User: A proline lodged in a strand, an unusual place for one, marks a site on the probable molybdenum cofactor guanylyltransferase from Halobacteriales. How does this nanobody meet it?

Target: MNSHKSEAVRDEGMSDRDRPRVRGVVLAGGRSTRFGDADKALATFEGRPLVVRAVDAVAAATEGPPLLSVATDAQAERLGDVLGDRPVEPVRDDPSLSGPLAGLSAAVAATGAPWLFACACDMPLVSPESVEALRARITESGAPAPGDTRGERVDAVVPVVDGCDQPLHALYRRAALDDALGDLAAGDALMGLLDELSVERVAADAVDAPLAEATTNVNTRGDLAALRERDPRE

Starting nanobody: QVQLQESGGGLVQPGGSLRLSCAASGFTDNSGYMSWVRQAPGEGREWVSSIGSDLKVLYYADSVKGRFTIARDNVKNTLYLLMDSLKSDDTAVYYCARFDPKLASMSWGQGTQVTVSS

The predicted pose of the binder on its target:
């Protein structure tokens, strides 16, 4: 599976168009209070805002402009200023839900793609390779791929890092996500969503991709500084 | 009020070519990217290509790279899609879309049908 686009190398002489289409979703709505007055999405890592890093990584591994979920018009304007002409399709969080569920619900309503990749903005090391590794696990309908010994329909593909599900770096079958979200209310937690889905959990060491690094999140400026010392990016 | 009108669709044999146009009007400046998006029967929308207001190409779907060319004329307010080496899988309704950065919203045309069949 090609993890990077190369316009000169990956032209029309080879076809990989039989894999399910995946629309990217970058979840930028909700609180940004852990970084003082600024949106966490606008904090920089290695010279680039976190939202720009997320959009670029997601776009490289998914089809079409990523959906960008935002809480307010003012947030959309601030993020738009740093995103420039990068193709994104902004959507407003669903007011009947809260937190990441509000953004997921808005994304489901905005696209007919059979699968969504959901990405939080607080994962500065997100990469196209980690998305492609998850995409290798799906079929368009969620039915097992030929040769897949699990035999179960898959509604979501979720990394597990240090025993913790990473639902904000994960694939969701759109139709299943839509159904599950229809049963939830404003107070419901993101983990309750996973209880409604048939989830394939992928251990970080089960794939040849940097899932543990890609799902590292930051909550404070101290977390971001610590990450710079650990994983410098080129 | 923004209006987008596509034209140039039709029936063509495999290996053939078509040129789609989208006439755009009703906006106050040429800011924002424009896109071609297609939808085959019974399928969801597929983003085909996007081009910025500075005329730089921003995106081509892998399925069309090397065969399709997006172009934008800011003087005529017209978006084009030049489609070569057409395949049956390219059969779809093709929509023109424009992002308005001031409103943070997308405007859509009515679509034009492209059918590739022998």

Model: Every complex here is a computed model, and every binding outcome is a prediction drawn from those models, not a measurement. With each chain numbered sequentially, that proline is target Pro90, and binder Phe99 rests against it. Also in CDR3, Ala104 meets target Ala76 and Met106 meets target Glu89. Binder Tyr33 lies against target Pro87 and hydrogen-bonds to the backbone of Val88, while framework Trp47 covers target Arg23, Gly64 and Pro65.

User: Taking that as the incumbent, the best design so far, what does Asp54→Arg/Met106→Asn do?

Model: The pair is predicted to weaken binding greatly. In CDR2, Asp54 sits near the like charge of target Asp85, so arginine looks reasonable, while asparagine shortens the side chain lying against target Glu89. The variant has no reliable modeled pose, however, and neither substitution can be blamed alone.

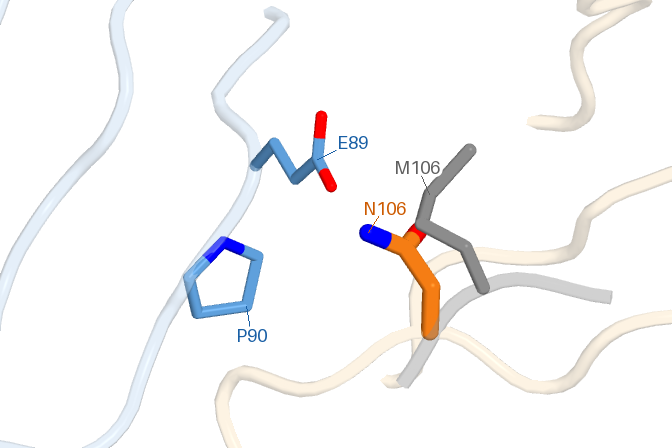
Met106→Asn near target Glu89 and Pro90, with the old side chain gray, the new one orange and target residues blue. Only one of the repeated predictions is pictured each time, with dashes for its possible hydrogen bonds; only those that persist from model to model count as bonds in the text.

User: How about Leu103→Thr, in CDR3?

Model: It comes out ahead in the prediction and becomes the incumbent. Leucine has no lasting contact here, whereas threonine grazes Ala76 and Glu77 on a target helix. Binder Tyr33 also gains a backbone hydrogen bond to target Asp85 and contact with Arg86. A smaller, polar residue may suit this rim position and let the neighboring loops settle.

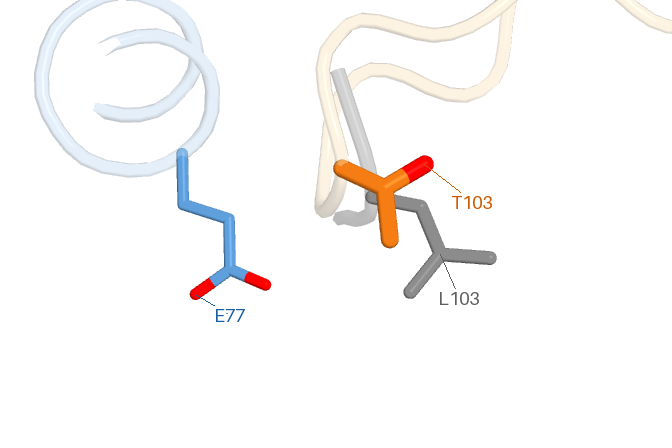
Leu103→Thr beside target Glu77, with the old binder laid onto the new pose.

User: And next door, Ala104→Leu?

Model: This is predicted to strengthen binding greatly, and it is carried forward with Thr103. Alanine reaches only target Ala76, but leucine spans both Ala76 and Pro90. The longer branched side chain probably buries nonpolar surface between the target's helix and strand that a methyl group leaves open.

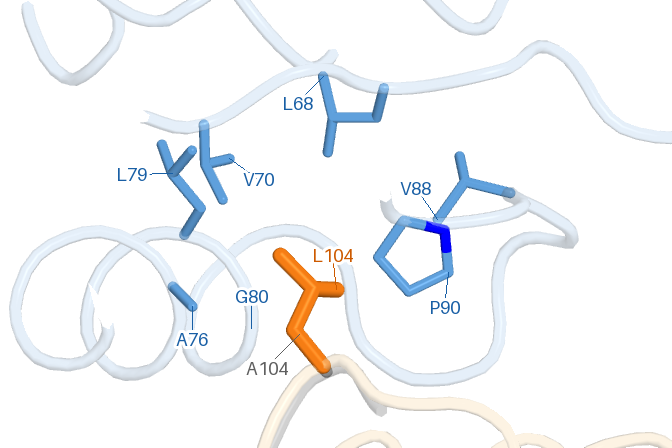
Ala104→Leu among target Leu68, Val70, Ala76, Leu79 and Pro90.

User: What does Leu104→Pro do there?

Model: It is computed to be unfavorable, so leucine stays. Proline still meets target Ala76 and Pro90, but binder Met106 loses its contact with Pro90. Framework Glu46 and Trp47 pick up target Arg21 and Gly64, evidently without compensating. Proline's short, rigid ring may fill the space less well and alter the course of CDR3.

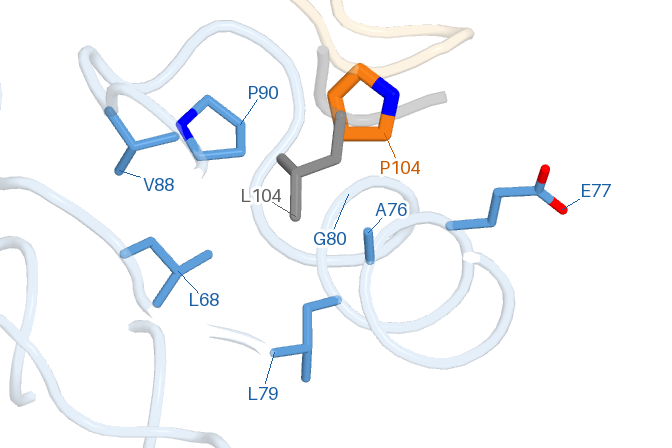
Leu104→Pro with target Leu68, Ala76, Leu79 and Pro90.

User: What if CDR3 loses a charge through Asp100→Asn?

Model: The prediction is essentially unchanged, and the incumbent stands. Neither residue keeps a steady contact with the target. Although the site has several acidic residues, removing a negative charge that does not engage them seems to offer little.

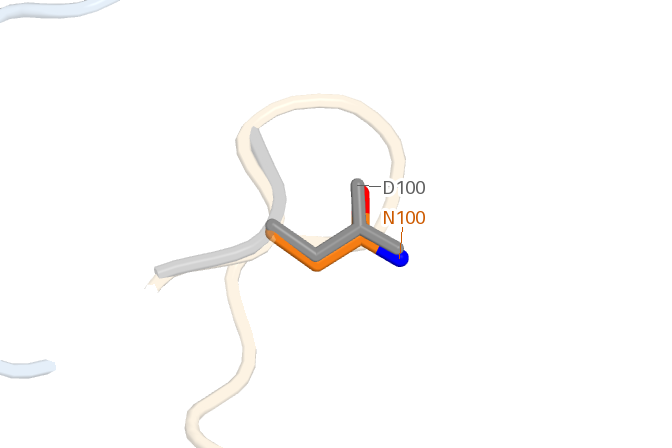
Asp100→Asn, with no target residue close enough to be drawn.

User: How does Gly32→Asn, in CDR1, fare?

Model: It comes out behind in the prediction. The glycine backbone hydrogen-bonds to target Asp85, as do the binder's Tyr33 backbone and Ser53. Asparagine only brushes Asp85, and those bonds disappear. A side chain here may crowd the aspartate or disfavor a backbone shape that glycine adopts easily.

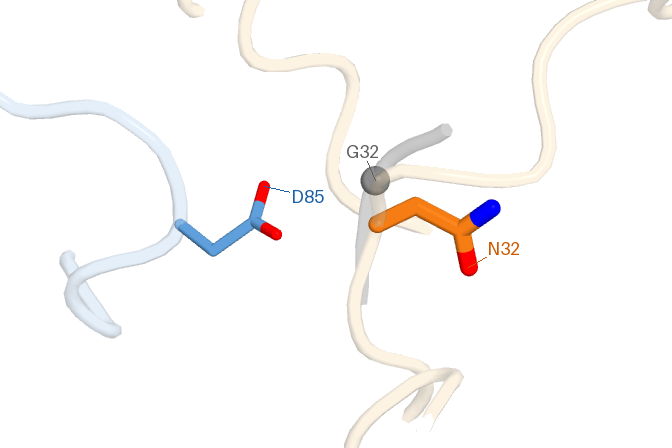
Gly32→Asn beside target Asp85.

User: And a round with two arginines, Gly32→Arg/Thr103→Arg?

Model: Together they are predicted to destabilize the complex severely. Binder Arg32 lies against target Asp85, but the hydrogen bonds from binder positions 32, 33 and 53 are lost again. Arg103 merely skims target Ala76 and Arg92, as threonine does. Opposite charge apparently cannot replace that bonding geometry, though the cost cannot be divided between the substitutions.

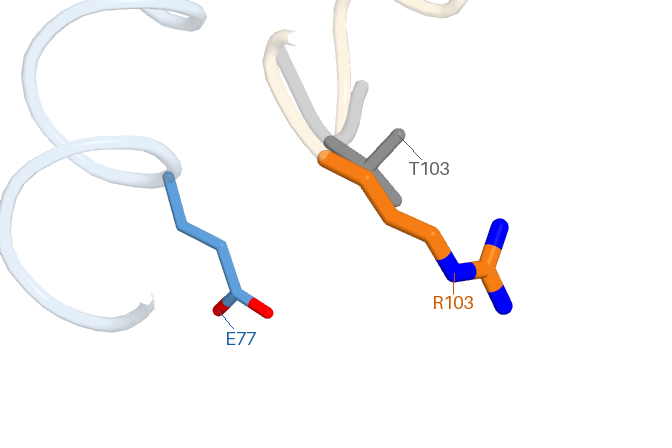
Thr103→Arg beside target Glu77.

User: Staying in CDR1, what about Tyr33→Val?

Model: Predicted binding weakens sharply. Tyrosine rests against target Pro65 and Pro87, hydrogen-bonds to the Val88 backbone, and uses its own backbone to bond to Asp85. Valine is left simply touching Asp85, and binder Gly32 and Ser53 lose their bonds to that residue too. It is hydrophobic, but lacks the reach and the hydroxyl that this position seems to need.

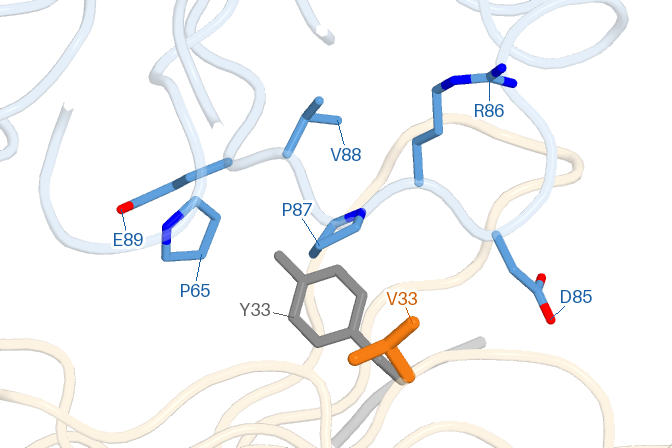
Tyr33→Val with target Pro65, Asp85, Pro87 and Val88.

User: What happens with Pro101→Ser/Leu104→Glu, both in CDR3?

Model: That design falls far behind in the prediction. In the incumbent, Pro101 touches target Gly84 and Leu104 bridges target Ala76 and Pro90, but the variant cannot be placed with confidence. Burying a carboxylate in that nonpolar patch would plausibly be costly, although this round does not separate the two changes.

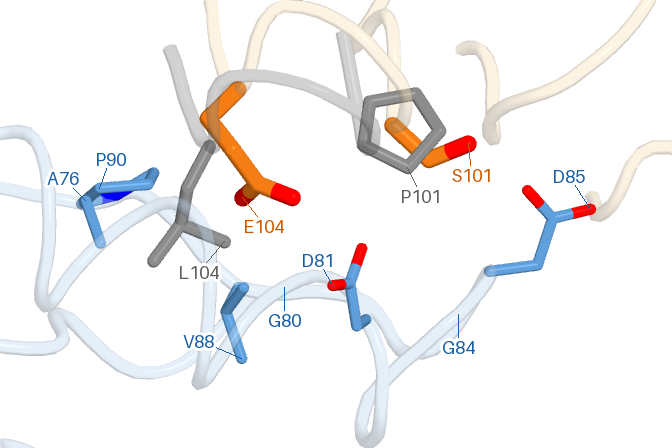
Pro101→Ser/Leu104→Glu with target Ala76, Gly80, Gly84 and Pro90.

User: How does a nonpolar side chain do in Gly32→Leu?

Model: It is computed to be highly unfavorable. Leucine leans on target Asp85, while the hydrogen bonds to it from binder positions 32, 33 and 53 vanish. Polar, charged and nonpolar replacements all accompany the same loss, which suggests that glycine's advantage is having no side chain.

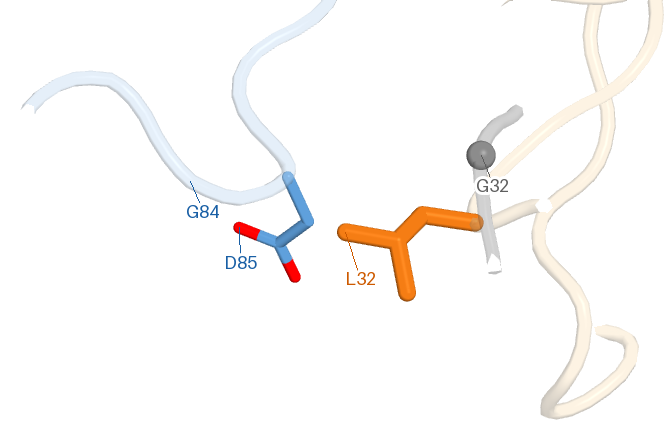
Gly32→Leu beside target Gly84 and Asp85.

User: What about Tyr33→Arg?

Model: The complex is predicted to be greatly destabilized. No dependable pose emerges, so there are no new contacts to compare. Arginine is long and donates hydrogen bonds, but it presumably cannot reproduce the fit of an aromatic ring against target Pro65 and Pro87.

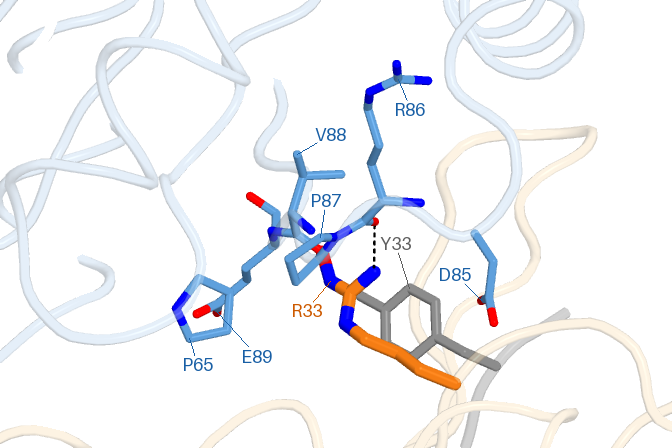
Tyr33→Arg with target Pro65 and the stretch from Asp85 to Glu89.

User: And Phe99→Asn, in CDR3?

Model: This substitution is predicted to weaken binding. Phenylalanine sits against target Val88 and Pro90, which asparagine hardly reaches. Binder Tyr33 also loses its backbone bond to target Asp85, though Leu104 gains contact with target Gly80. A small amide is probably a poor cover for this nonpolar surface.

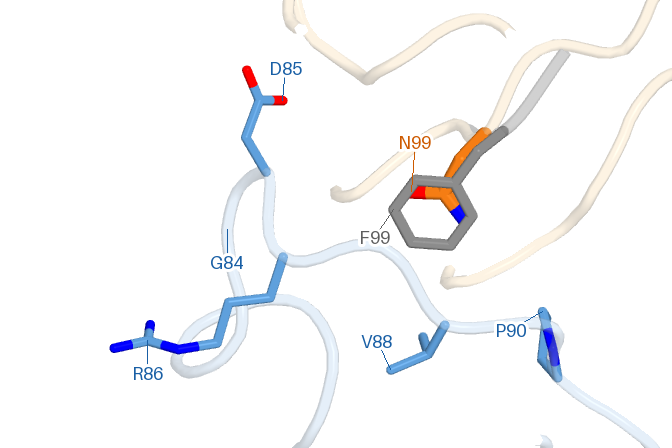
Phe99→Asn with target Gly84, Asp85, Val88 and Pro90.

User: What does adding a ring with Met106→Tyr do?

Model: It comes out far behind in the prediction. Methionine touches target Pro90 in the incumbent, whereas tyrosine lies against Val88 and Glu89 and bonds to the Val88 backbone. Meanwhile, framework Arg45 loses its salt bridge to target Glu89 and its bond to the Ala110 backbone, and binder Tyr33 loses its bond to target Asp85. The stiff ring may win its own contacts by disturbing the wider fit.

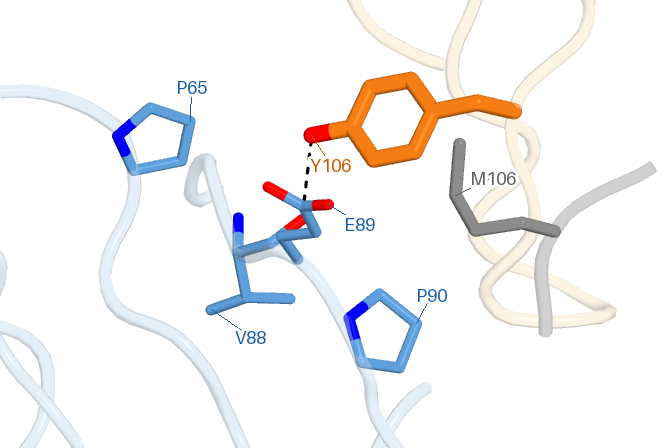
Met106→Tyr with target Pro65, Val88, Glu89 and Pro90.

User: Over in CDR2, how does Leu58→Asp fare?

Model: It is about level in the prediction and is not adopted. Aspartate contacts target Pro87 just as leucine does, so this position seems undemanding about polarity. Binder Ser53 loses its hydrogen bond to target Asp85, suggesting that this bond alone matters little.

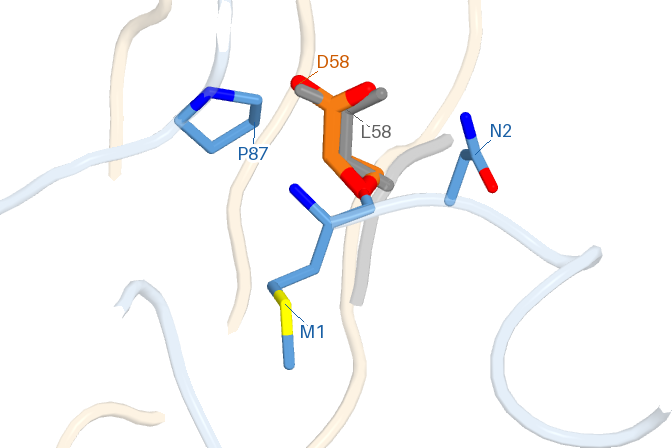
Leu58→Asp with target Met1, Asn2 and Pro87.

User: What about Tyr33→Ser?

Model: Serine is computed to be strongly unfavorable. It only grazes target Asp85 and Pro87, giving up tyrosine's contact with Pro65 and its hydrogen bonds to Asp85 and Val88. Keeping a hydroxyl is apparently of little use without the ring that covers the prolines and carries it to the target backbone.

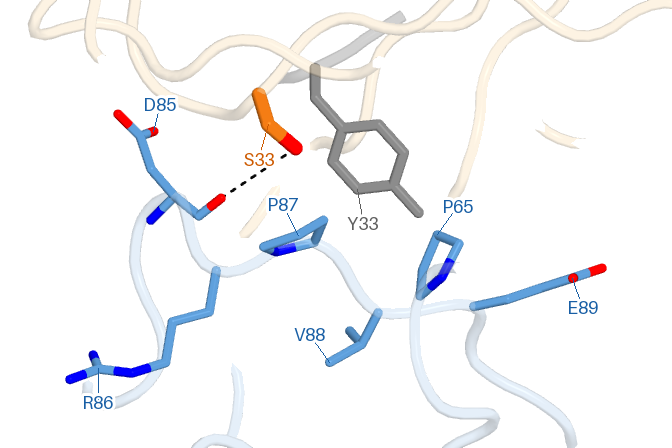
Tyr33→Ser with target Pro65, Asp85, Pro87 and Val88.

User: And the CDR3 pair Phe99→Tyr/Ser105→Thr?

Model: Predicted binding stays about the same, so the incumbent remains. Tyr99 preserves the ring's contacts with target Val88 and Pro90 and adds a hydrogen bond to the Gly84 backbone. Thr105 skims target Pro90, as serine does, and also Arg92. Binder Arg45 loses its links to target Glu89 and Ala110, so gains and losses may cancel.

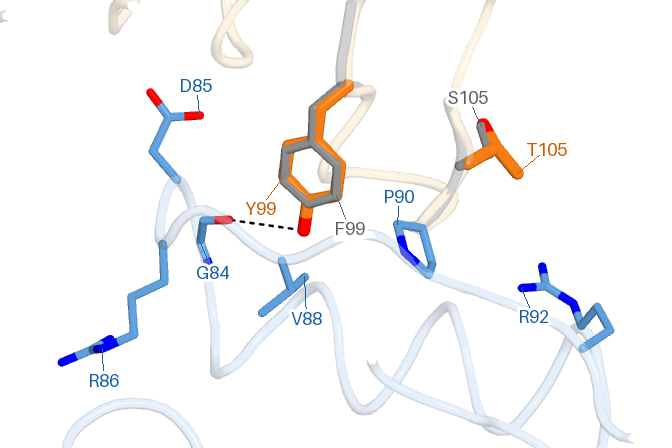
Phe99→Tyr/Ser105→Thr with target Gly84, Val88, Pro90 and Arg92.

User: What does Lys56→Ser/Pro101→Ser do across CDR2 and CDR3?

Model: The pair is predicted to stabilize the complex, and both substitutions are kept. Position 56 has no lasting target contact either way, and Ser101 touches target Gly84 as proline does, so local contacts do not explain the gain. The framework contacts shift: binder Glu46 gains a salt bridge to target Arg21, Trp47 trades target Glu89 for Glu63 and Gly64, and Arg45 lets go of target Glu89 and Ala110. Neither substitution earns the credit alone, but tolerance of Ser101 here points to Glu104 as the likelier problem in the earlier pairing.

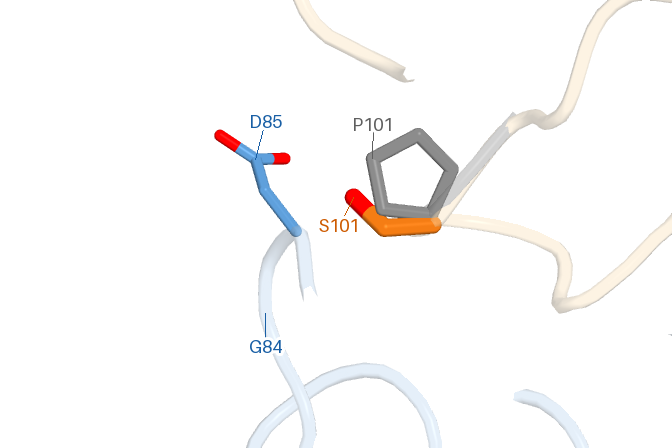
Pro101→Ser beside target Gly84 and Asp85.

User: Which design is best overall?

Model: The one carrying Lys56→Ser/Pro101→Ser/Leu103→Thr/Ala104→Leu. It comes out far ahead of the start in the prediction, and its interface is modeled with confidence.

Final nanobody: QVQLQESGGGLVQPGGSLRLSCAASGFTDNSGYMSWVRQAPGEGREWVSSIGSDLSVLYYADSVKGRFTIARDNVKNTLYLLMDSLKSDDTAVYYCARFDSKTLSMSWGQGTQVTVSS

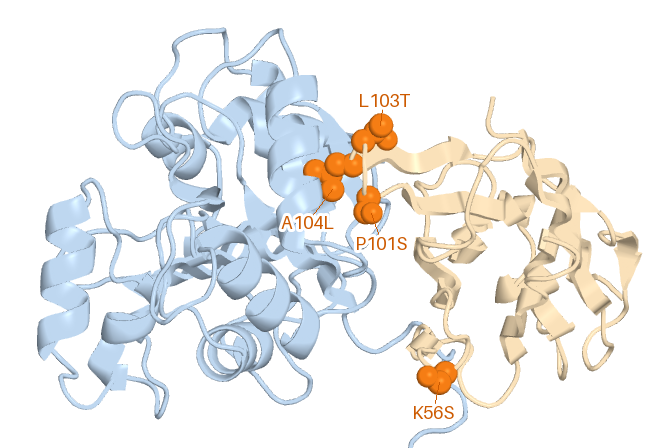
The whole final complex, with the target pale blue, the binder pale orange and the side chains that differ from the start as orange spheres.

User: So what does this target want from a binder?

Model: The predictions favor aromatic and aliphatic side chains over its prolines. They favor tyrosine at binder position 33, covering target Pro65 and Pro87 and bonding to the Val88 backbone, far above valine, serine or arginine. Around target Pro90, they prefer an aromatic ring at binder position 99, flexible methionine over tyrosine at 106, and leucine over alanine or proline at 104. In the final model, that leucine also meets target Leu68 and Ala76, and its backbone bonds to Arg92.

Framework residues extend the modeled interface, with Glu46 pairing with target Arg21, Trp47 covering target Glu63 to Pro65, and Trp108 meeting target Glu89. At the rim, threonine is preferred to leucine at binder position 103, while 58 and 100 tolerate the changes tried.

The predictions also favor keeping binder Gly32, although its bond to target Asp85 is not among the final model's main contacts. They argue against adding a side chain there, removing either aromatic ring at 33 or 99, and probably placing a negative charge at 104. A new hydrogen bond brings no predicted gain at 99 or 106, where it comes with lost contacts elsewhere.